The nanobody covered a largely hydrophobic patch of strands and loops, edged with glutamates, on bacterial leucyl/phenylalanyl-tRNA--protein transferase. Every structure and binding effect described here was computed, and none was measured.

Target sequence: MQGKLRSSVDFPDPRETLAEGILAIGGSLDVGTLYSAYSKGIFPWPQPGLPMLWFSPEERGVLEFRDFHVPESLRRFRKRHPEIHFSVNQDFHHVLEECSKQPRPGQDGTWITGQMKRAYLEFFKAGYCMSVEVRENNVLIGGIYGVLVEGVFSGESMFYRKPNASKLALWRLVEVLSEQGHEWIDVQMVTPVVASMGGKLIDREQYLEMLEQRHFQFETT

Starting nanobody: QVQLQESGGGLVQAGGSLRLSCAASGNISRIHLMGWYRQAPGKERELVASILRGGLIYYADSVKGRFTISRDNAKNTVYLQMNSLKPEDTAVYYCAAFRLEYDREYGQLGVPGEYWGQGTQVTVSS

Predicted structure:
Amino acid sequence: MQGKLRSSVDFPDPRETLAEGILAIGGSLDVGTLYSAYSKGIFPWPQPGLPMLWFSPEERGVLEFRDFHVPESLRRFRKRHPEIHFSVNQDFHHVLEECSKQPRPGQDGTWITGQMKRAYLEFFKAGYCMSVEVRENNVLIGGIYGVLVEGVFSGESMFYRKPNASKLALWRLVEVLSEQGHEWIDVQMVTPVVASMGGKLIDREQYLEMLEQRHFQFETT
Amino acid sequence: QVQLQESGGGLVQAGGSLRLSCAASGNISRIHLMGWYRQAPGKERELVASILRGGLIYYADSVKGRFTISRDNAKNTVYLQMNSLKPEDTAVYYCAAFRLEYDREYGQLGVPGEYWGQGTQVTVSS
């Protein structure tokens, strides 16, 4: 999939977004379009009955690894549960499916549509996604997945079936990416889980500067 | 809180043209997306065309090249120019308006406002 990635959308500079961060409409969720969007810090947000909308919000959630915080109670929990094991990219499809089933108050779970599931599975097969699986006695109890384009990880969703499982997934993700030389991840939004572990909002200009700096580093290595 | 008034429907022969209008009134300052939908007898309502506040436009494949959506900001009115009409275009056409809101604190796109007109019949005779 390396030779030619073609996008169905010509994405403008995210600094030129309209109110609410919308900068493109329509197009498809093919591998080339997703790659082009994520490389520019842009992501899709499907809504039932609407055309595809593409976003680069004025504020973006990030988790810088120097700010990453693991509560002592979580460290103790992990030590006390040696039956909990982690893997990477071993069951992306199942993590994606579990995330799509999570109830969302105020929404009927429609942001991860069948269209989205198929698109991100193809994106994973093309090598641009990553998942962390958390298992207890070989049963999947939590996970996180996201997009990995040009050296930047962008978190899409996480789930848990048991307490702490999503936090453990995030912790393992940071460990793996830190060992690979990453210094931060894009979390898009700052949920309570992400905030409790050091996530923060930054403005779009700062985010785009971080993106450009990471792309330059990635190209030279 | 937003009122949508469609006009311009009617009966036309295949190959003909019609222009639909949708005038918006009320609390319209927060409407970010407007569009035309249609519903033929026995079928589900489908999106025909959309226009974003900043001018970005979407067309369904079935109408691309034949229909043109446009907006007159001074009149708060959206138009659908329908050319080269076919019997398959026969439907009730609805104007819709959407207030979109990105909740920066939770990173969620919401649709806190969804408004529909009453519909206008378009009938294309063969």

Each step applied a few changes to the incumbent, the best design up to that point.

## Step 1: L52V/Y58N

In the binder's CDR2, L52 lay against target L18 and I22, and Y58 against target I25, G26 and P51. When L52V/Y58N was modeled, the complex was destabilized. Both smaller side chains reached only target I25, probably leaving hydrophobic surface uncovered.

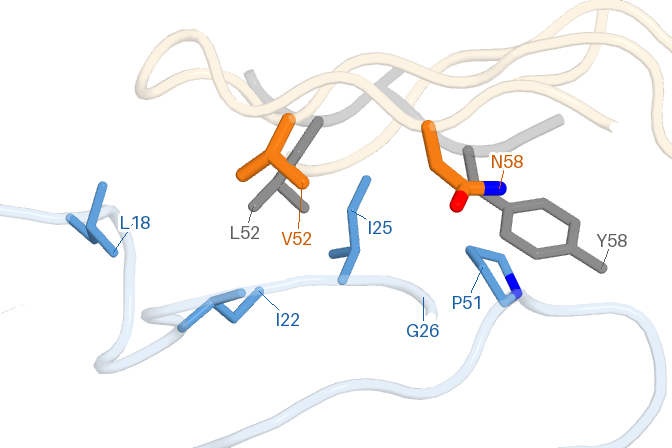
L52V and Y58N near target L18, I22, I25 and P51, with old side chains gray, new ones orange and target residues blue. Throughout, dashed lines are the polar contacts of just the one model drawn; only those that persist from model to model count as bonds in the text.

## Step 2: H32F/E105L/L109K

Binder H32 touched target E20, E105 had no steady partner, and L109 nestled among target W45, Q47 and F55. These substitutions were predicted to reduce affinity sharply. No reliable pose emerged, though placing a charged lysine in an aromatic pocket was a plausible cause.

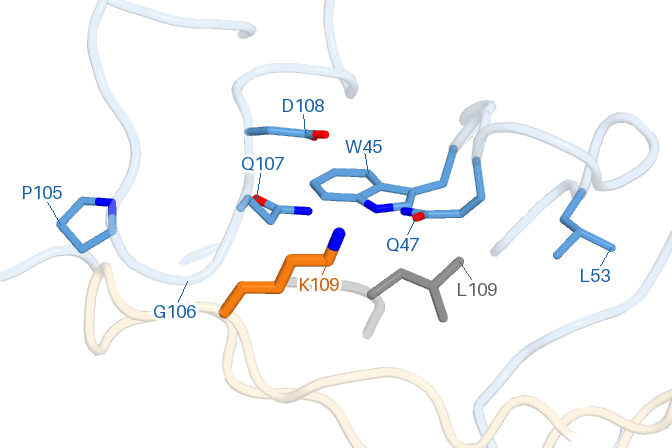
L109K, overlaid on the earlier pose, near target W45, Q47 and L53.

## Step 3: L56I/L100T

Binder L56 rested on target L23, A24 and I25, while L100 in CDR3 grazed target E20, I22, L50 and L53. Given L56I/L100T, the variant was expected to fall far short of the incumbent in binding. It could not be placed with confidence, so contacts offered no explanation. Both new residues branch close to the backbone, which may have altered the loops, and threonine also adds polarity.

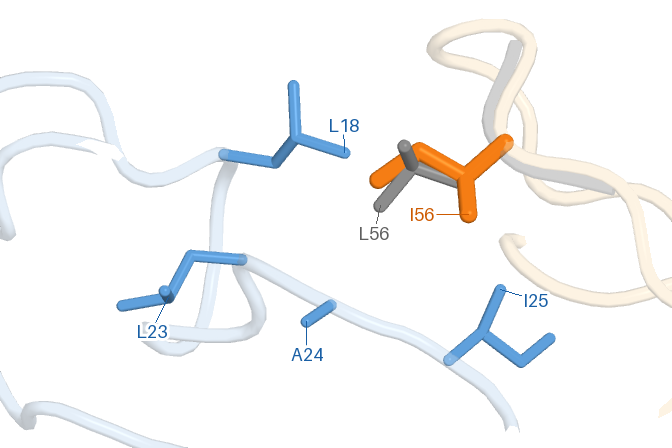
L56I, overlaid on the earlier pose, near target L23, A24 and I25.

## Step 4: G54E/L100I

Binder G54 in CDR2 only brushed target L18, and L100 had the light contacts just described. For this variant, predicted affinity rose, and it became the incumbent.

E54 leaned on target L18 and hydrogen-bonded to the backbone of target A19, while I100 kept leucine's light contacts. Elsewhere, binder L109 switched its backbone hydrogen bond from target Q47 to W45, and binder S50 and V111 gained packing as L52 and L56 lost some. A side chain able to reach the target loop may have helped, but neither change was tested alone.

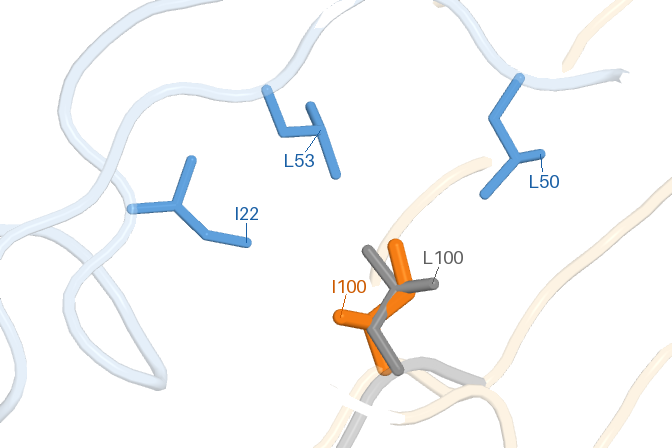
L100I beside target I22, L50 and L53.

## Step 5: S50Y/I57S/F98L

Binder S50 sat on target P51, I57 skimmed target I25, and F98 pressed on target L50. Under these changes, the interaction was predicted to be strongly disfavored. No dependable pose was found. Tyrosine may have crowded a space suited to serine, or the ring of F98 may have been missed.

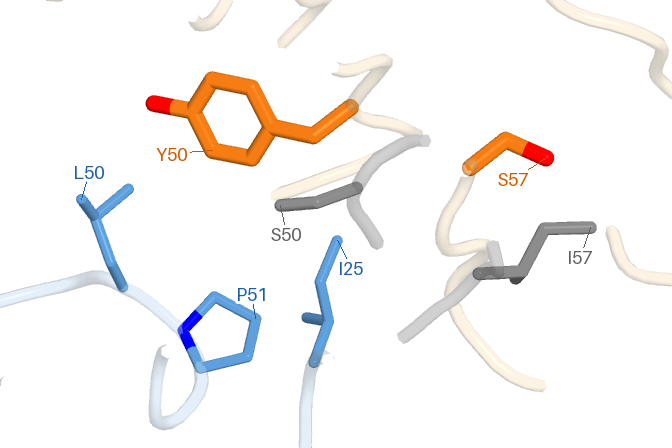
S50Y and I57S near target I25, L50 and P51.

## Step 6: L56P/E105T

Binder L56 now contacted target L18 and A24, and E105 still lacked a partner. When L56P/E105T was modeled, the complex was essentially unaffected, and the incumbent stayed. P56 kept the contact with target L18, and T105 grazed target M189. This apparent tolerance at position 56 cast some suspicion on L100T in step 3.

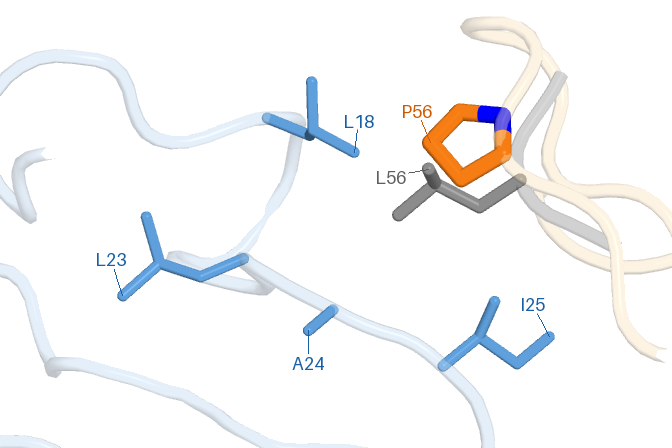
L56P beside target L18, L23, A24 and I25.

## Step 7: L52Y/L109S/G110F

Binder L52 lightly touched target I22 and I25. L109 packed against target W45 and F55, with a backbone hydrogen bond to W45, which binder G110 also brushed. The substitutions reduced predicted affinity.

Y52 met target I22, F110 hardly engaged W45, and binder H32 and R53 gained polar bonds to target E20. S109 still touched both target rings but lost the hydrogen bond. Serine probably filled the pocket too poorly for the gains to compensate.

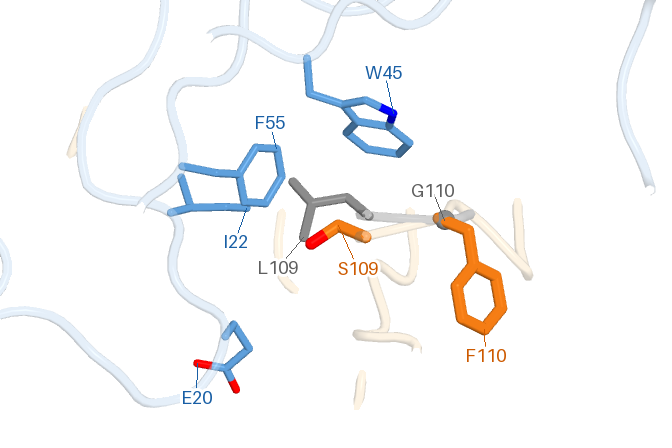
L109S and G110F near target E20, I22, W45 and F55.

## Step 8: Y102H/V111T

Binder Y102 lay on target F55 and P57 and hydrogen-bonded to target E20 and E59, while V111 covered target W45 and Q47. Given Y102H/V111T, the variant was expected to bind less well than the incumbent. H102 touched target E20 and F55 without either hydrogen bond, T111 made only glancing contacts, and binder R104 lost its salt bridge to target E58. Tyrosine's reach and valine's nonpolar surface may both have mattered.

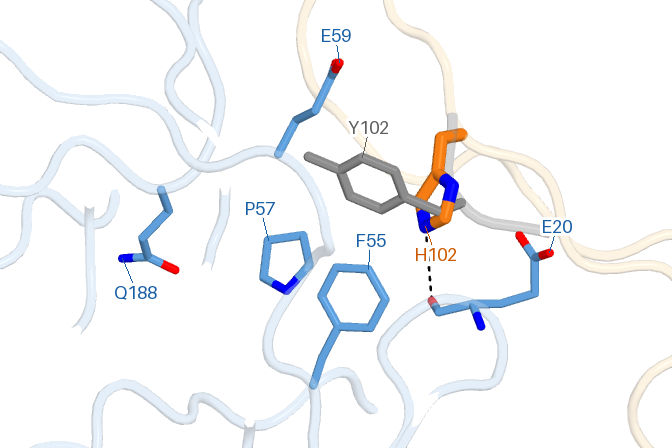
Y102H among target E20, F55, P57 and E59.

## Step 9: H32D/V111Y

Binder H32 scarcely reached target A19, and V111 rested on target W45 and Q47. For H32D/V111Y, computed affinity fell steeply. Y111 packed against target Q107 instead, binder L109 lost its bond to target W45, and D32 approached target E20. A displaced CDR3 and repulsion between the acids were both possible causes.

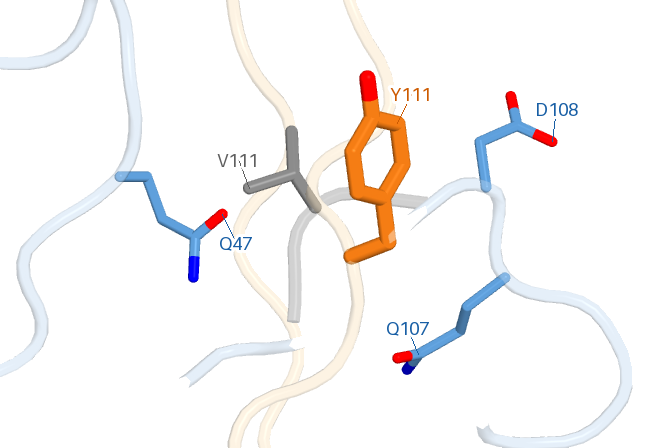
V111Y near target Q47, Q107 and D108, with the old binder overlaid on the new pose.

## Step 10: Y106T/G110V/P112A

In CDR3, Y106 skimmed target P105 and M189, G110 brushed target W45, and P112 had no lasting contact. Under these changes, the interaction was predicted to be favored, and the variant became the incumbent.

The new residues themselves made little or no contact, but binder I100 now packed against target W45, and binder Q108 hydrogen-bonded to target Q188. Together the changes may have reshaped the loop so that their neighbors fitted better.

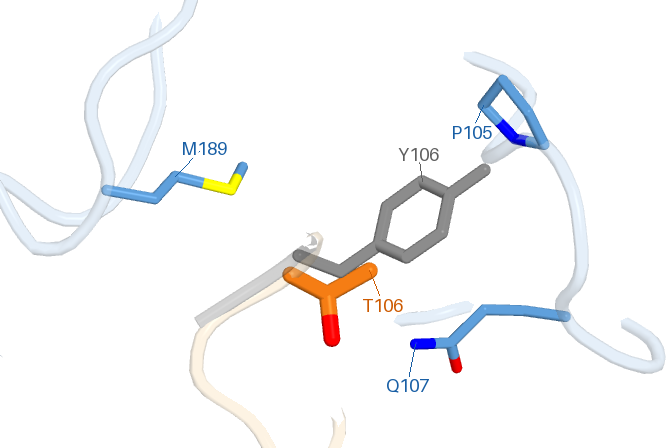
Y106T near target P105, Q107 and M189.

## Step 11: R30G/F98Y/E105A

Binder R30 had no steady partner, F98 lay on target L50, and E105 grazed target M189. When R30G/F98Y/E105A was modeled, the complex was about as stable as before, and the changes were not kept. Y98 preserved the packing on target L50, and the other two positions probably lay too far out to matter.

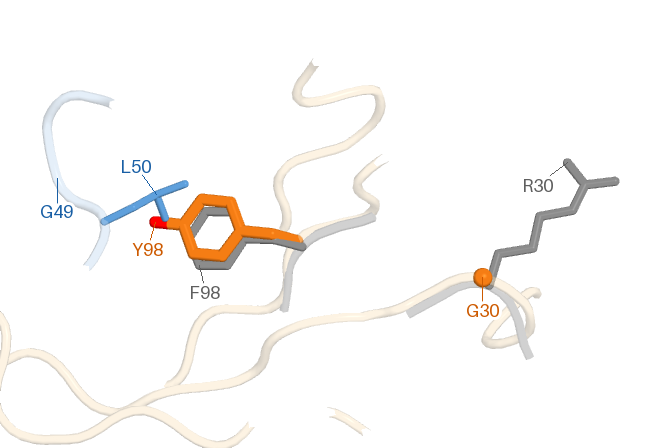
F98Y and R30G, shown with target G49 and L50.

## Step 12: S50Y/L109Y/V110E

Binder S50 touched target P51, L109 sat among target I22, W45 and F55, and V110 brushed that tryptophan. These substitutions greatly reduced predicted affinity.

Y50 reached target L50 and P51, Y109 added target E20, F43 and P57, and E110 hydrogen-bonded to target Q107. However, binder L33 lost target P51, and binder Y102 lost target F55 and P57. The tyrosines apparently won their contacts by displacing useful neighbors.

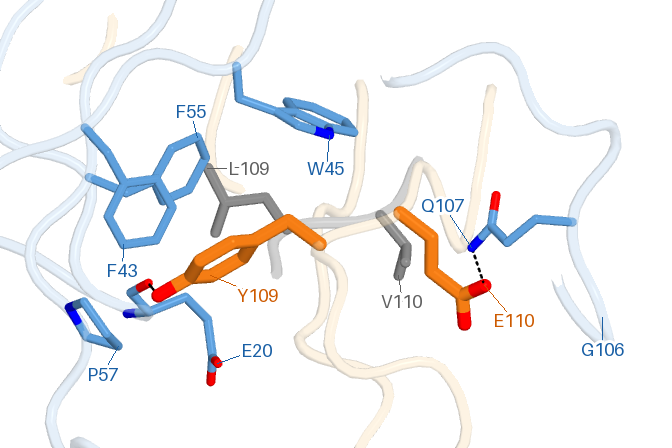
L109Y and V110E near target E20, F43, W45, F55, P57 and Q107.

## Step 13: Q108R/V111I

Binder Q108 hydrogen-bonded to target Q188, and V111 lay against target W45 and Q47. Given Q108R/V111I, the variant was expected to bind about as well as the incumbent, which was retained. R108 kept the bond, although near the like charge of target R104, and I111 touched target W45 and L50. Each replacement seemed to preserve its predecessor's main role.

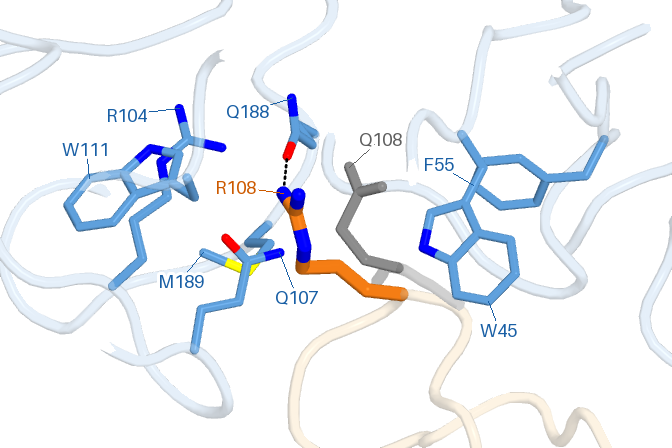
Q108R near target R104, W111, Q188 and M189.

## Step 14: S50Y/F98V/V111F

Binder S50 contacted target P51, F98 met target L50, and V111 covered target W45 and Q47. For this variant, predicted affinity dropped far below the incumbent's.

V98 still reached target L50, but F111 lost target W45. Y50 spread over target L50 and P51, and binder L33 again lost its hold on that proline. S50Y had now accompanied three large losses, suggesting crowding, though it was never isolated.

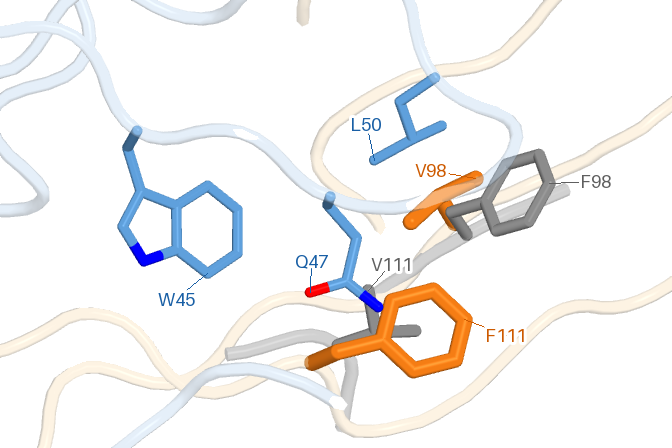
V111F and F98V near target W45, Q47 and L50.

## Step 15: I57A/F98Y

Binder I57 only skimmed target I25, while F98 rested on target L50. Under I57A/F98Y, the interaction was predicted to be largely unaffected, so the incumbent stayed. Both new residues kept those contacts, suggesting that position 57 contributed little and that position 98 had room for a hydroxyl.

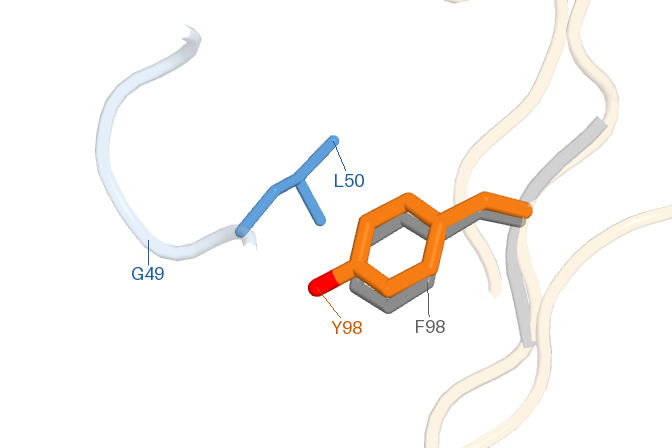
F98Y beside target G49 and L50.

## Step 16: E101R/Q108R

Binder E101 grazed target E20, and Q108 bonded to target Q188. When E101R/Q108R was modeled, the stability of the complex hardly moved, and the changes were dropped. R101 formed no salt bridge with target E20. R108 kept its hydrogen bond and added packing on target W111, perhaps offset by repulsion from target R104.

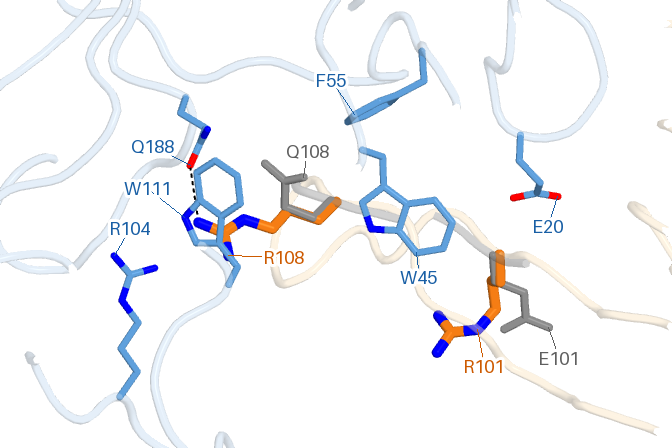
Q108R and E101R with target E20, R104, W111 and Q188.

## The resulting design

The best design carried G54E/L100I/Y106T/G110V/P112A, from steps 4 and 10. It was predicted to bind far better than the starting nanobody, with a confidently modeled interface.

Final nanobody: QVQLQESGGGLVQAGGSLRLSCAASGNISRIHLMGWYRQAPGKERELVASILREGLIYYADSVKGRFTISRDNAKNTVYLQMNSLKPEDTAVYYCAAFRIEYDRETGQLVVAGEYWGQGTQVTVSS

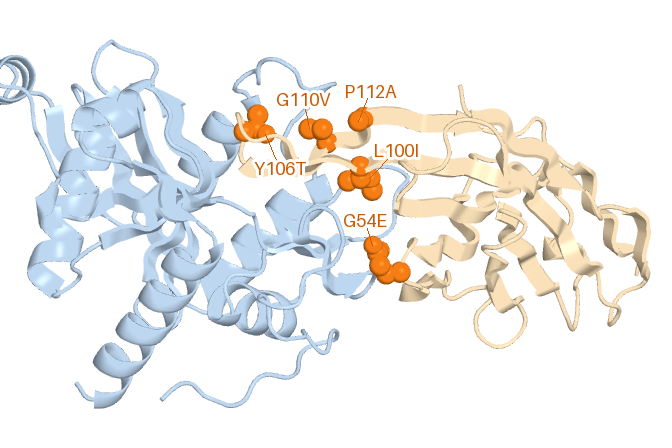
The final complex, with the target pale blue, the binder pale orange and the side chains that differ from the start as orange spheres.

The predictions favored a CDR3 fitted closely around target W45 and F55, with leucine at binder position 109, tyrosine at 102, and compact aliphatic residues at 100 and 111. At the rim, binder R104 paired with target E58 and E59, and glutamine or arginine at 108 bonded to target Q188. Binder L52 and Y58 covered target I25, E54 reached target L18, and phenylalanine or tyrosine at 98 suited target L50.

Because changes always came in groups, the cautions about single positions remained inferences. The predictions disfavored variants with tyrosine at binder position 50, smaller residues at 52 and 58, histidine at 102, threonine at 100, a charged, small polar or aromatic residue at 109, or a polar or aromatic one at 111. Overall, they favored side chains that matched the available space and left neighboring contacts intact.